# Side-chain substitutions in a minibinder against a HIT domain protein

The target was a HIT domain-containing protein from Neisseriales, and the sequence used may represent one domain of it.

Target sequence: MNTKPCPICTAQDEDILLQTPKLRVIAVHNDSGSPAFCRVIWRKHIAEMTDLSAAERGELMEMVYKVEAAMRQVFRPAKINLASLGNVVPHLHWHIIARFENDASFPAPIWANPRPETRYDPAARLDGTA

Starting minibinder, 86 residues: MIKVIEELLKYPEPGVEVKDKEEKNGKYYEYVARKDENGDLVLKVRYYDLSRPKPVKNVSMKPAKKNRKKLKDLLKLIEAILDLLD

Structure prediction before any mutation:
């Protein structure tokens, strides 16, 4: 079995939106026209939700719901997608993804091939002024 | 919250710390903002809910400096999350 340092455990230069002793919320950036995208990442290197206590699962999922609510408020998307996944990096995290009818792959998952006629500018949704 | 970051950004030198306080939506917030040794913005927040006798809670944020064009949008999202914390 090949073992590598966990890229989530050793990550640097993340846009950390909020960090607590048990978890962090990051913004995920991408230049390819992907929709607005956040992750909620559990601090400890644990692979699965059922590896957590009930209280820990509650704490993690309540943060996921708060991020969803905040993203709905800020971005007004057509839909939020929630996904755990983790096949590539088996360190517990949730994806929170704002979807728009004109995003690159709507209504397919964001990892599907982009539609040819779609032109989505994530910076326009995020208000790229600084 | 955004005001404390905007005030910090007026200072180009490292080591500056800007503090502010805010009462909002039944919560009390104390902000401490600074730049770290890499020039990244660090915001520490202490807060509690005025309607509940719970201890002060702490969170921190660190938007990466390399993506400053998106900073205002990141701050809007951070503020929306803070408003929803219990």
């Amino acid at each position: 079995m090949n073992t590598k340092p966990c890229p989530i455990c050793t990550a640097q230069d993340e846009d950390i939106l909020l960090q607590t002793p048990k978890l962090r919320v990051i913004a995920v950036h991408n230049d390819s026209g992907s929709p607005a995208f956040c992750r909620v990442i559990w601090r400890k290197h644990i692979a699965e939700m059922t590896d957590l206590s009930a209280a820990e699962r509650g704490e993690l999922m309540e943060m996921v719901y708060k991020v969803e609510a905040a993203m709905r408020q800020v971005f007004r998307p057509a839909k939020i997608n929630l996904a755990s996944l983790g096949n590539v990096v088996p360190h517990l995290h949730w994806h929170i993804i704002a979807r728009f009818e004109n995003d690159a792959s709507f209504p397919a998952p964001i990892w599907a091939n982009p539609r040819p006629e779609t032109r989505y500018d994530p910076a326009a949704r995020l208000d790229g002024t600084a | 919250m955004i005001k404390v970051i905007e005030e910090l950004l007026k200072y180009p030198e490292p080591g500056v710390e800007v503090k502010d306080k805010e009462e909002k939506n039944g919560k009390y917030y104390e902000y401490v903002a600074r730049k770290d040794e890499n020039g990244d913005l660090v915001l520490k927040v202490r807060y509690y809910d005025l309607s509940r006798p719970k201890p002060v809670k702490n969170v921190s944020m660190k938007p990466a400096k390399k993506n400053r064009k998106k900073l205002k949008d990141l701050l809007k999202l951070i503020e929306a999350i803070l408003d929803l914390l219990d």

The target's site combined a strand bearing Ile16, Leu17, Leu18 and Gln19 with a helical face running from Met63 to Phe75. Nearby loops supplied Asp13, Asp15 and His29. The binder laid its fourth strand along the target strand and set its second helix against the helical face.

All structures and binding changes described here were computed, and none was measured. Every substitution was made in the binder, and each design was compared with the baseline, the best design up to that point.

## 1. Ile78→Ser

Given Ile78→Ser, binding was expected to be greatly diminished. Isoleucine had rested against target Leu17, whereas serine only grazed target Lys66, and the binder adopted a different pose. In this background, exchanging a branched hydrocarbon for a small polar group may have removed support for the original arrangement. The starting design remained the baseline.

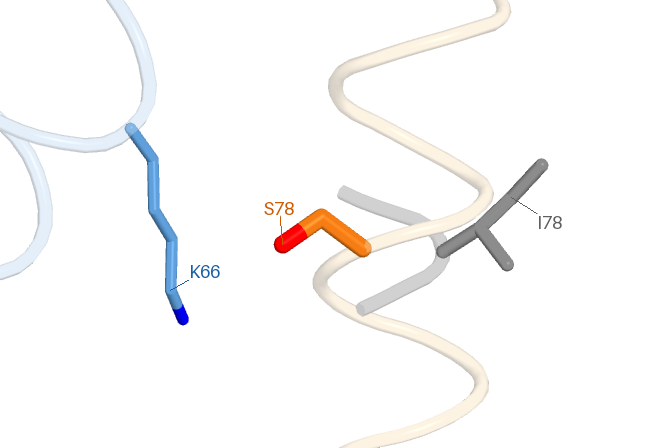
Ile78→Ser near target Lys66, with the old binder laid onto the new pose; the old side chain is gray, the new one orange and the target blue. Each close-up shows one of several predicted models, with close polar atoms joined by dashes; the text counts only contacts that most of the models share.

## 2. Ser60→Asn, Met61→Lys and Asn67→His

Ser60→Asn, Met61→Lys and Asn67→His were flagged together, with binding predicted to be far looser than the baseline's. Ser60 had shared a backbone hydrogen bond with target Gln19, Met61 had touched target Leu17, and Asn67 had hydrogen-bonded to target His29. The variant could not be placed reliably and was dropped. A charge beside leucine might be costly, but no single substitution could be blamed.

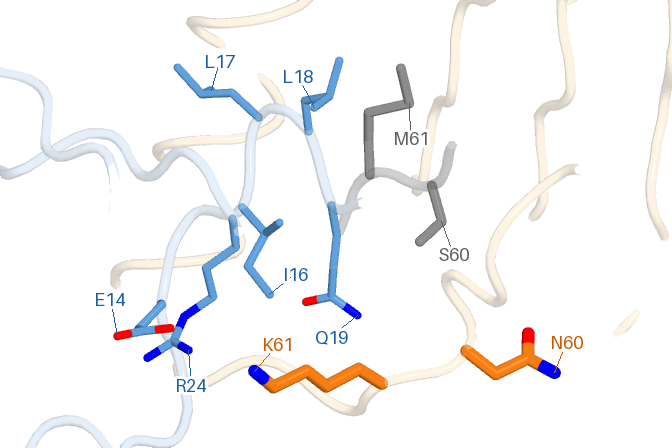
Met61→Lys and Ser60→Asn, laid onto the earlier pose, near target Ile16, Leu17, Leu18 and Gln19.

## 3. Pro63→Phe

As far as predicted binding went, Pro63→Phe was detrimental, and it was not kept. Both residues made only glancing contact with target Asp15 and Ile16. Binder Ala64 and Asn67 actually gained contacts with target Asp13 and Asp15, respectively, so the contacts did not explain the decline.

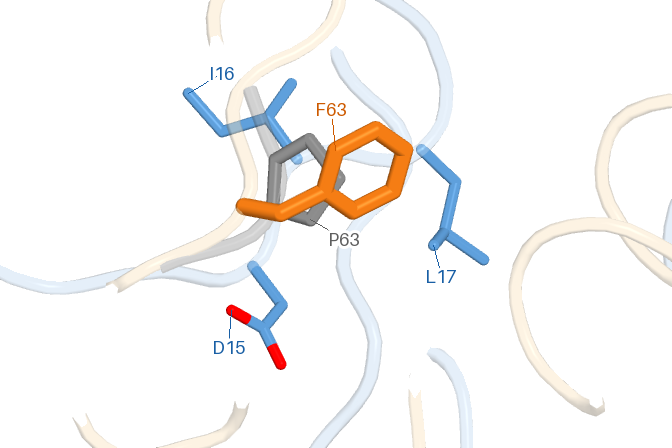
Pro63→Phe beside target Asp15, Ile16 and Leu17.

## 4. Arg68→Ser

Modelled binding with Arg68→Ser roughly held. Neither residue at this helical position touched the target consistently, which probably explained why removing a long, charged side chain mattered little. The baseline stayed unchanged.

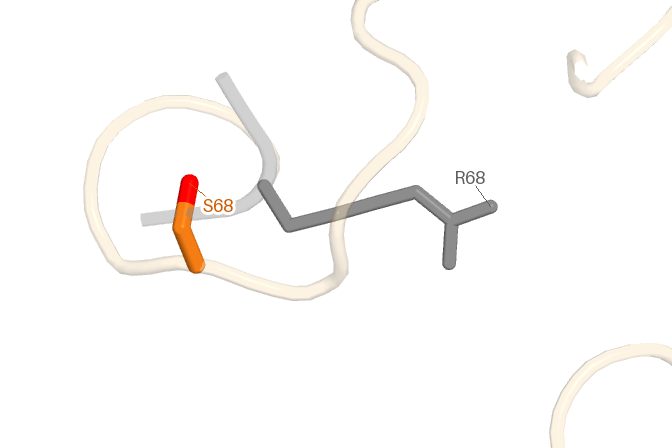
Arg68→Ser, with the old binder laid onto the new pose and no target residue near enough to draw.

## 5. Met61→Trp

Given Met61→Trp, the model expected much weaker binding, and the baseline stood. Tryptophan retained methionine's contact with target Leu17, while also touching target Ile16 and hydrogen-bonding to its backbone. However, binder Lys62 lost its own backbone bond to that residue. The bulky ring may therefore have fitted at the expense of strand pairing.

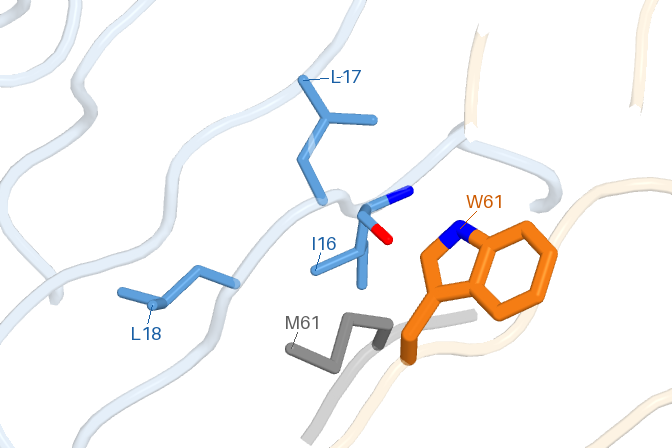
Met61→Trp beside target Ile16, Leu17 and Leu18.

## 6. Lys62→Phe, Asp73→Arg and Leu74→Trp

The model flagged Lys62→Phe, Asp73→Arg and Leu74→Trp as probably binding more loosely than the baseline. Phe62 preserved the backbone bond to target Ile16 and added packing there. Arg73 met target Arg125 instead of Leu126 and Asp127. Trp74 pressed against target Asp15, Leu17, Ala27 and His29, which leucine had only brushed.

Meanwhile, binder Ile81 lost contact with target Leu17. Crowding by tryptophan was one possible cause, although it was not tested alone. The combination was set aside.

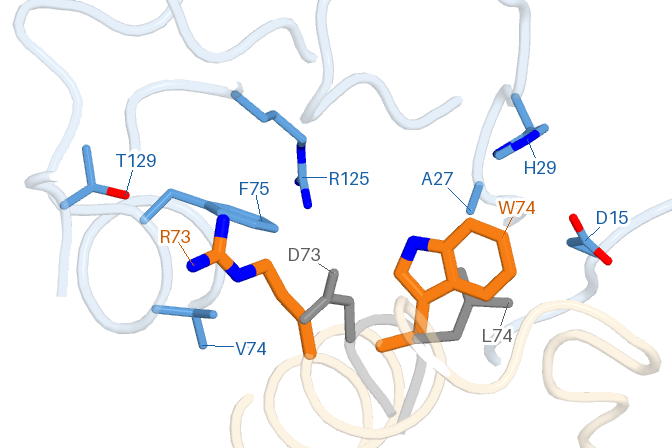
Asp73→Arg and Leu74→Trp among target residues including Asp15, Ala27, His29 and Arg125.

## 7. Lys69→Met

For binding the target, Lys69→Met was predicted to be detrimental. This helical lysine had lacked a stable partner, while methionine reached target Ala36 and Phe75. Binder Asn67 also gained contacts with target Asp15, and binder Arg68 with target His29. These additions left the decline unexplained, and lysine was retained.

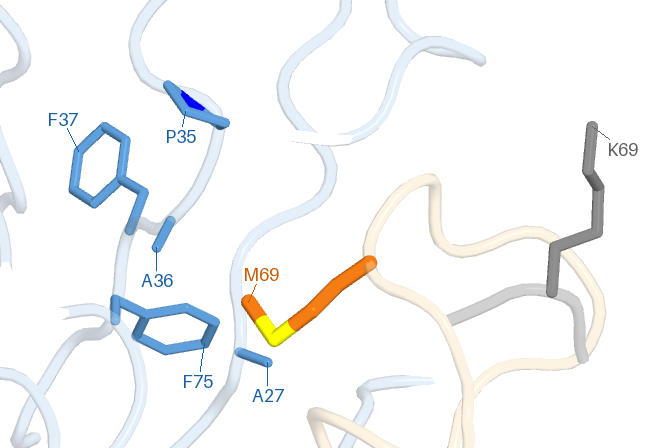
Lys69→Met near target Pro35, Ala36 and Phe75, with the old binder laid onto the new pose.

## 8. Asp40→Asn, Ser60→Glu and Pro63→Phe

Computed binding with Asp40→Asn, Ser60→Glu and Pro63→Phe worsened. Asn40, on the third strand, removed a negative charge near target Asp13 but found no lasting partner. Glu60 maintained the backbone bond to target Gln19, and Phe63 remained peripheral. Binder Ala64 and Asn67 gained contacts with the target's acidic loop, while binder Asp73 lost its packing against target Leu126. These mixed effects could not be separated, and the baseline stood.

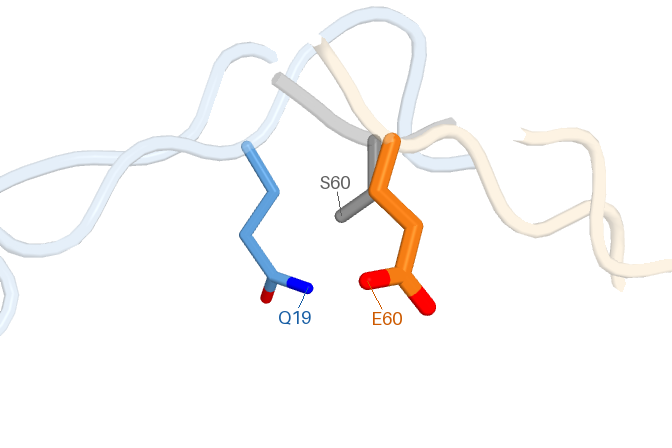
Ser60→Glu beside target Gln19.

## 9. Asp73→Arg

Given Asp73→Arg alone, binding was expected to improve. This helical aspartate had touched target Leu126 and Asp127 and hydrogen-bonded to the latter's backbone, bringing two negative charges together. Arginine instead lay against target Pro35 and Leu126, bonding to the Leu126 backbone. Ending the close approach between acids may have helped, without positive charge necessarily being required. This design became the baseline.

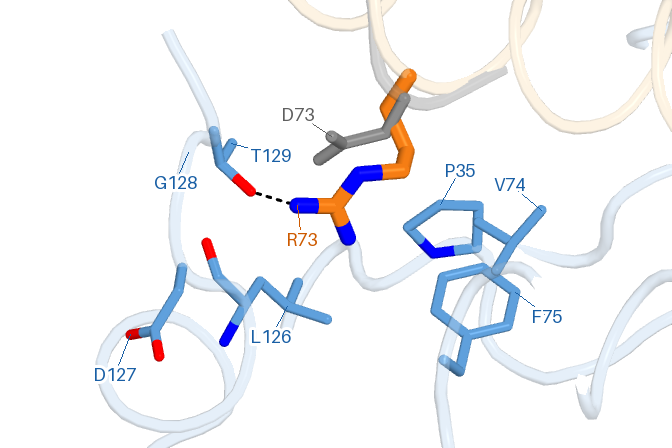
Asp73→Arg near target Pro35, Leu126 and Asp127.

## 10. Ile78→Ser

On the Arg73 background, Ile78→Ser was flagged by the model as probably binding far more loosely. Serine hydrogen-bonded to the backbone of target Leu17, but isoleucine's packing against that residue disappeared and the pose shifted. Here the polar bond apparently did not compensate for the lost packing, and the substitution was not kept.

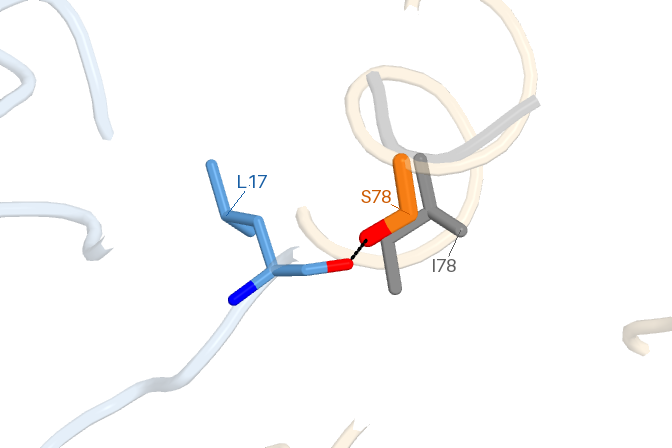
Ile78→Ser beside target Leu17.

## 11. Pro63→Asn, Lys70→Gln and Leu84→Glu

As far as predicted binding went, Pro63→Asn, Lys70→Gln and Leu84→Glu were strongly detrimental. Pro63 had been peripheral, but Lys70 had hydrogen-bonded to target His29 and Gly33, and Leu84 had rested against target Lys66, Ala69 and Ala70. Glutamate might suit that alanine-rich patch poorly, but no dependable pose emerged to show the new contacts. The Arg73 baseline remained.

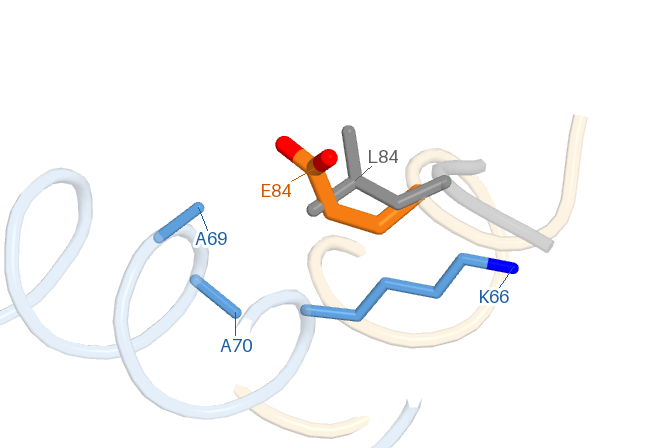
Leu84→Glu near target Lys66, Ala69 and Ala70.

## 12. Ile78→Val, Leu84→Tyr and Asp86→Pro

Modelled binding with Ile78→Val, Leu84→Tyr and Asp86→Pro worsened sharply. Val78 still touched target Leu17, and Tyr84 retained leucine's partners while adding a hydrogen bond to target Gln73. At the binder's end, Pro86 could not replace aspartate's salt bridge to target Lys66. That loss plausibly contributed, though it was not isolated. None of these substitutions was carried forward.

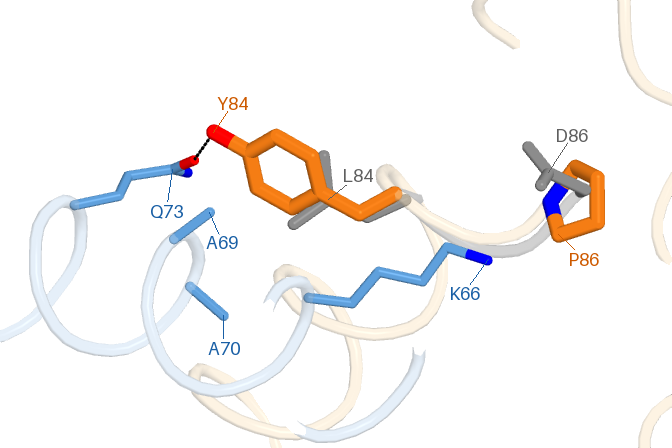
Leu84→Tyr and Asp86→Pro near target Lys66, Ala69, Ala70 and Gln73.

## 13. Ser60→Val, Ala64→Arg and Lys70→Tyr

Given Ser60→Val, Ala64→Arg and Lys70→Tyr, the model expected greatly diminished binding. Arg64, in a loop, kept the backbone bond to target Asp15 and added contacts with Asp13. Tyr70 hydrogen-bonded to target Asp15 as well as His29 and spread across Gly33 to Pro35. Val60, however, lost the backbone bond to target Gln19. Weaker strand pairing may have outweighed the gains, and the baseline stood.

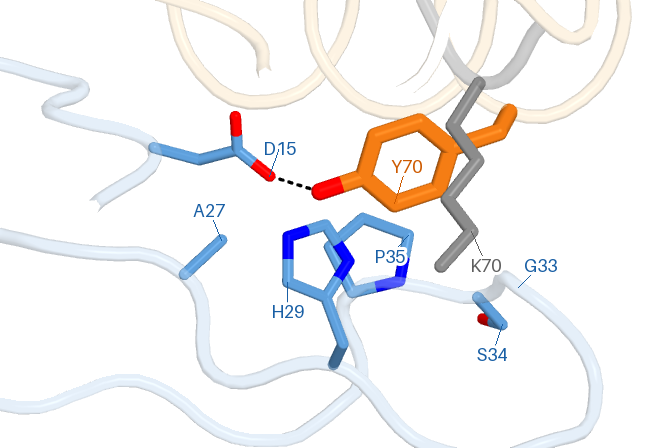
Lys70→Tyr near target Asp15, His29, Gly33, Ser34 and Pro35.

## 14. Pro63→Phe

Pro63→Phe was flagged as probably indistinguishable from the Arg73 baseline in predicted binding. Proline had skimmed target Asp15 and Ile16, while phenylalanine settled against Asp15 and Leu17 without evident benefit. It was not adopted here. Its harmful effect in design 3 suggested a dependence on the surrounding sequence.

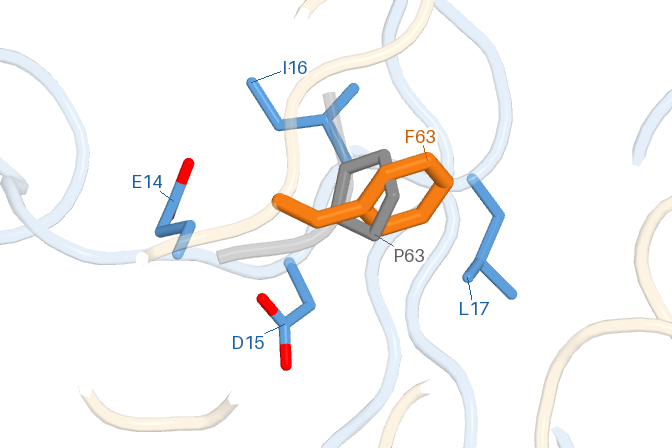
Pro63→Phe beside target Glu14, Asp15, Ile16 and Leu17.

## 15. Pro63→Phe, Arg73→Glu and Ile78→Ser

For binding the target, Pro63→Phe, Arg73→Glu and Ile78→Ser together were predicted to be beneficial, and all three entered the baseline. Phe63 only brushed target Asp15, Ile16 and Leu17. Glu73 gave up arginine's contacts with target Leu126 and scarcely reached Pro35, but showed no close approach to Asp127.

Ser78 now both hydrogen-bonded to the backbone of target Leu17 and stayed packed against that residue, unlike in designs 1 and 10. Binder Asn67, Lys76 and Ile81 gained contacts with target His29, Val74 and Leu18, respectively. The combination may have seated the helix more favorably, but no substitution could take the credit alone.

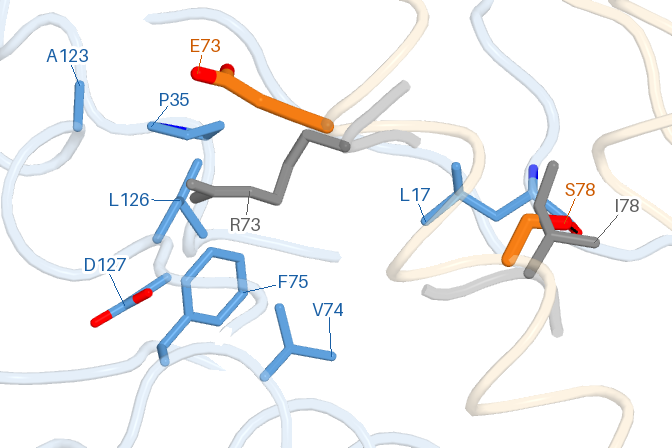
Arg73→Glu and Ile78→Ser with target residues including Leu17, Pro35, Val74 and Leu126.

## 16. Ala64→Leu, Leu74→Gln and Lys76→Arg

Computed binding with Ala64→Leu, Leu74→Gln and Lys76→Arg worsened greatly, and the design was discarded. Ala64 had contacted target Asp13 and Asp15, Leu74 had lain against target Asp15, Leu17 and His29, and Lys76 had touched target Val74. Extra bulk in the loop or polarity at position 74 might have disturbed these contacts, but the pose was too uncertain to tell.

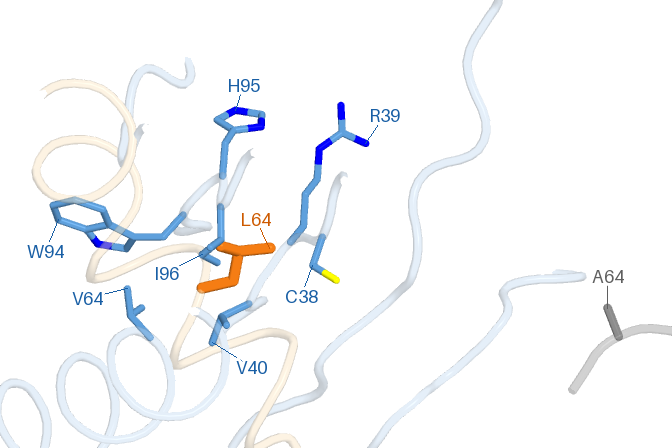
Ala64→Leu, laid onto the earlier pose, with target residues including Cys38, Val40 and Trp94.

## The resulting design

Design 15 was the best overall, with predicted binding far better than the starting design's. It differed from the start by Pro63→Phe, Asp73→Glu and Ile78→Ser, and its interface was modelled with confidence.

Final sequence: MIKVIEELLKYPEPGVEVKDKEEKNGKYYEYVARKDENGDLVLKVRYYDLSRPKPVKNVSMKFAKKNRKKLKELLKLSEAILDLLD

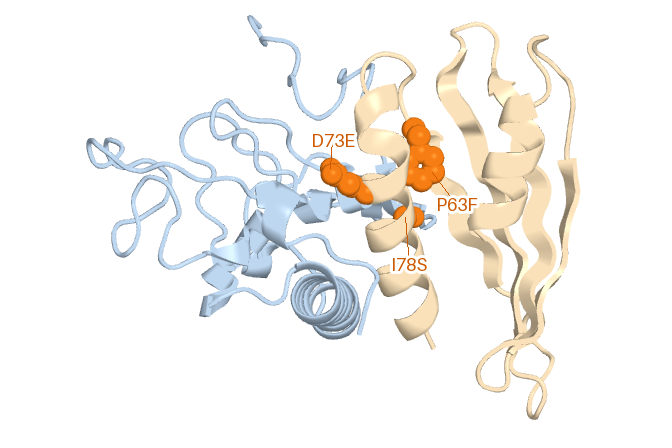
The whole complex, with the target pale blue, the binder pale orange and the substituted side chains Phe63, Glu73 and Ser78 as orange spheres.

## What the target wanted from a binder

The predictions favored intact strand pairing, with the backbones of binder Ser60 and Lys62 bonded to target Gln19 and Ile16. Nonpolar side chains of moderate size, binder Val59 and Met61, covered target Leu17 and Leu18. Along the binder's helix and just beyond it, Leu74, Leu77, Ala80, Ile81, Leu82, Leu84 and Leu85 formed a hydrophobic face over those leucines and the target helix.

Polar contacts bordered this core in the preferred design. Binder Asn67 and the backbone of Ala64 bonded to target Asp15, binder Lys70 to target His29, and the acidic binder Asp86 paired with target Lys66. At binder position 73, the predictions favored longer side chains that avoided a close charge conflict with target Asp127. Position 78 did best when it stayed packed against target Leu17, which serine managed only alongside Phe63 and Glu73.

The predictions argued against tryptophan at binder position 61 and against serine alone at 78. More tentatively, because the evidence came from combined substitutions, they disfavored polar replacements for binder Leu74 or Leu84 and loss of the terminal salt bridge. Designs that added contacts while giving up a backbone bond between the strands were predicted to bind much more weakly.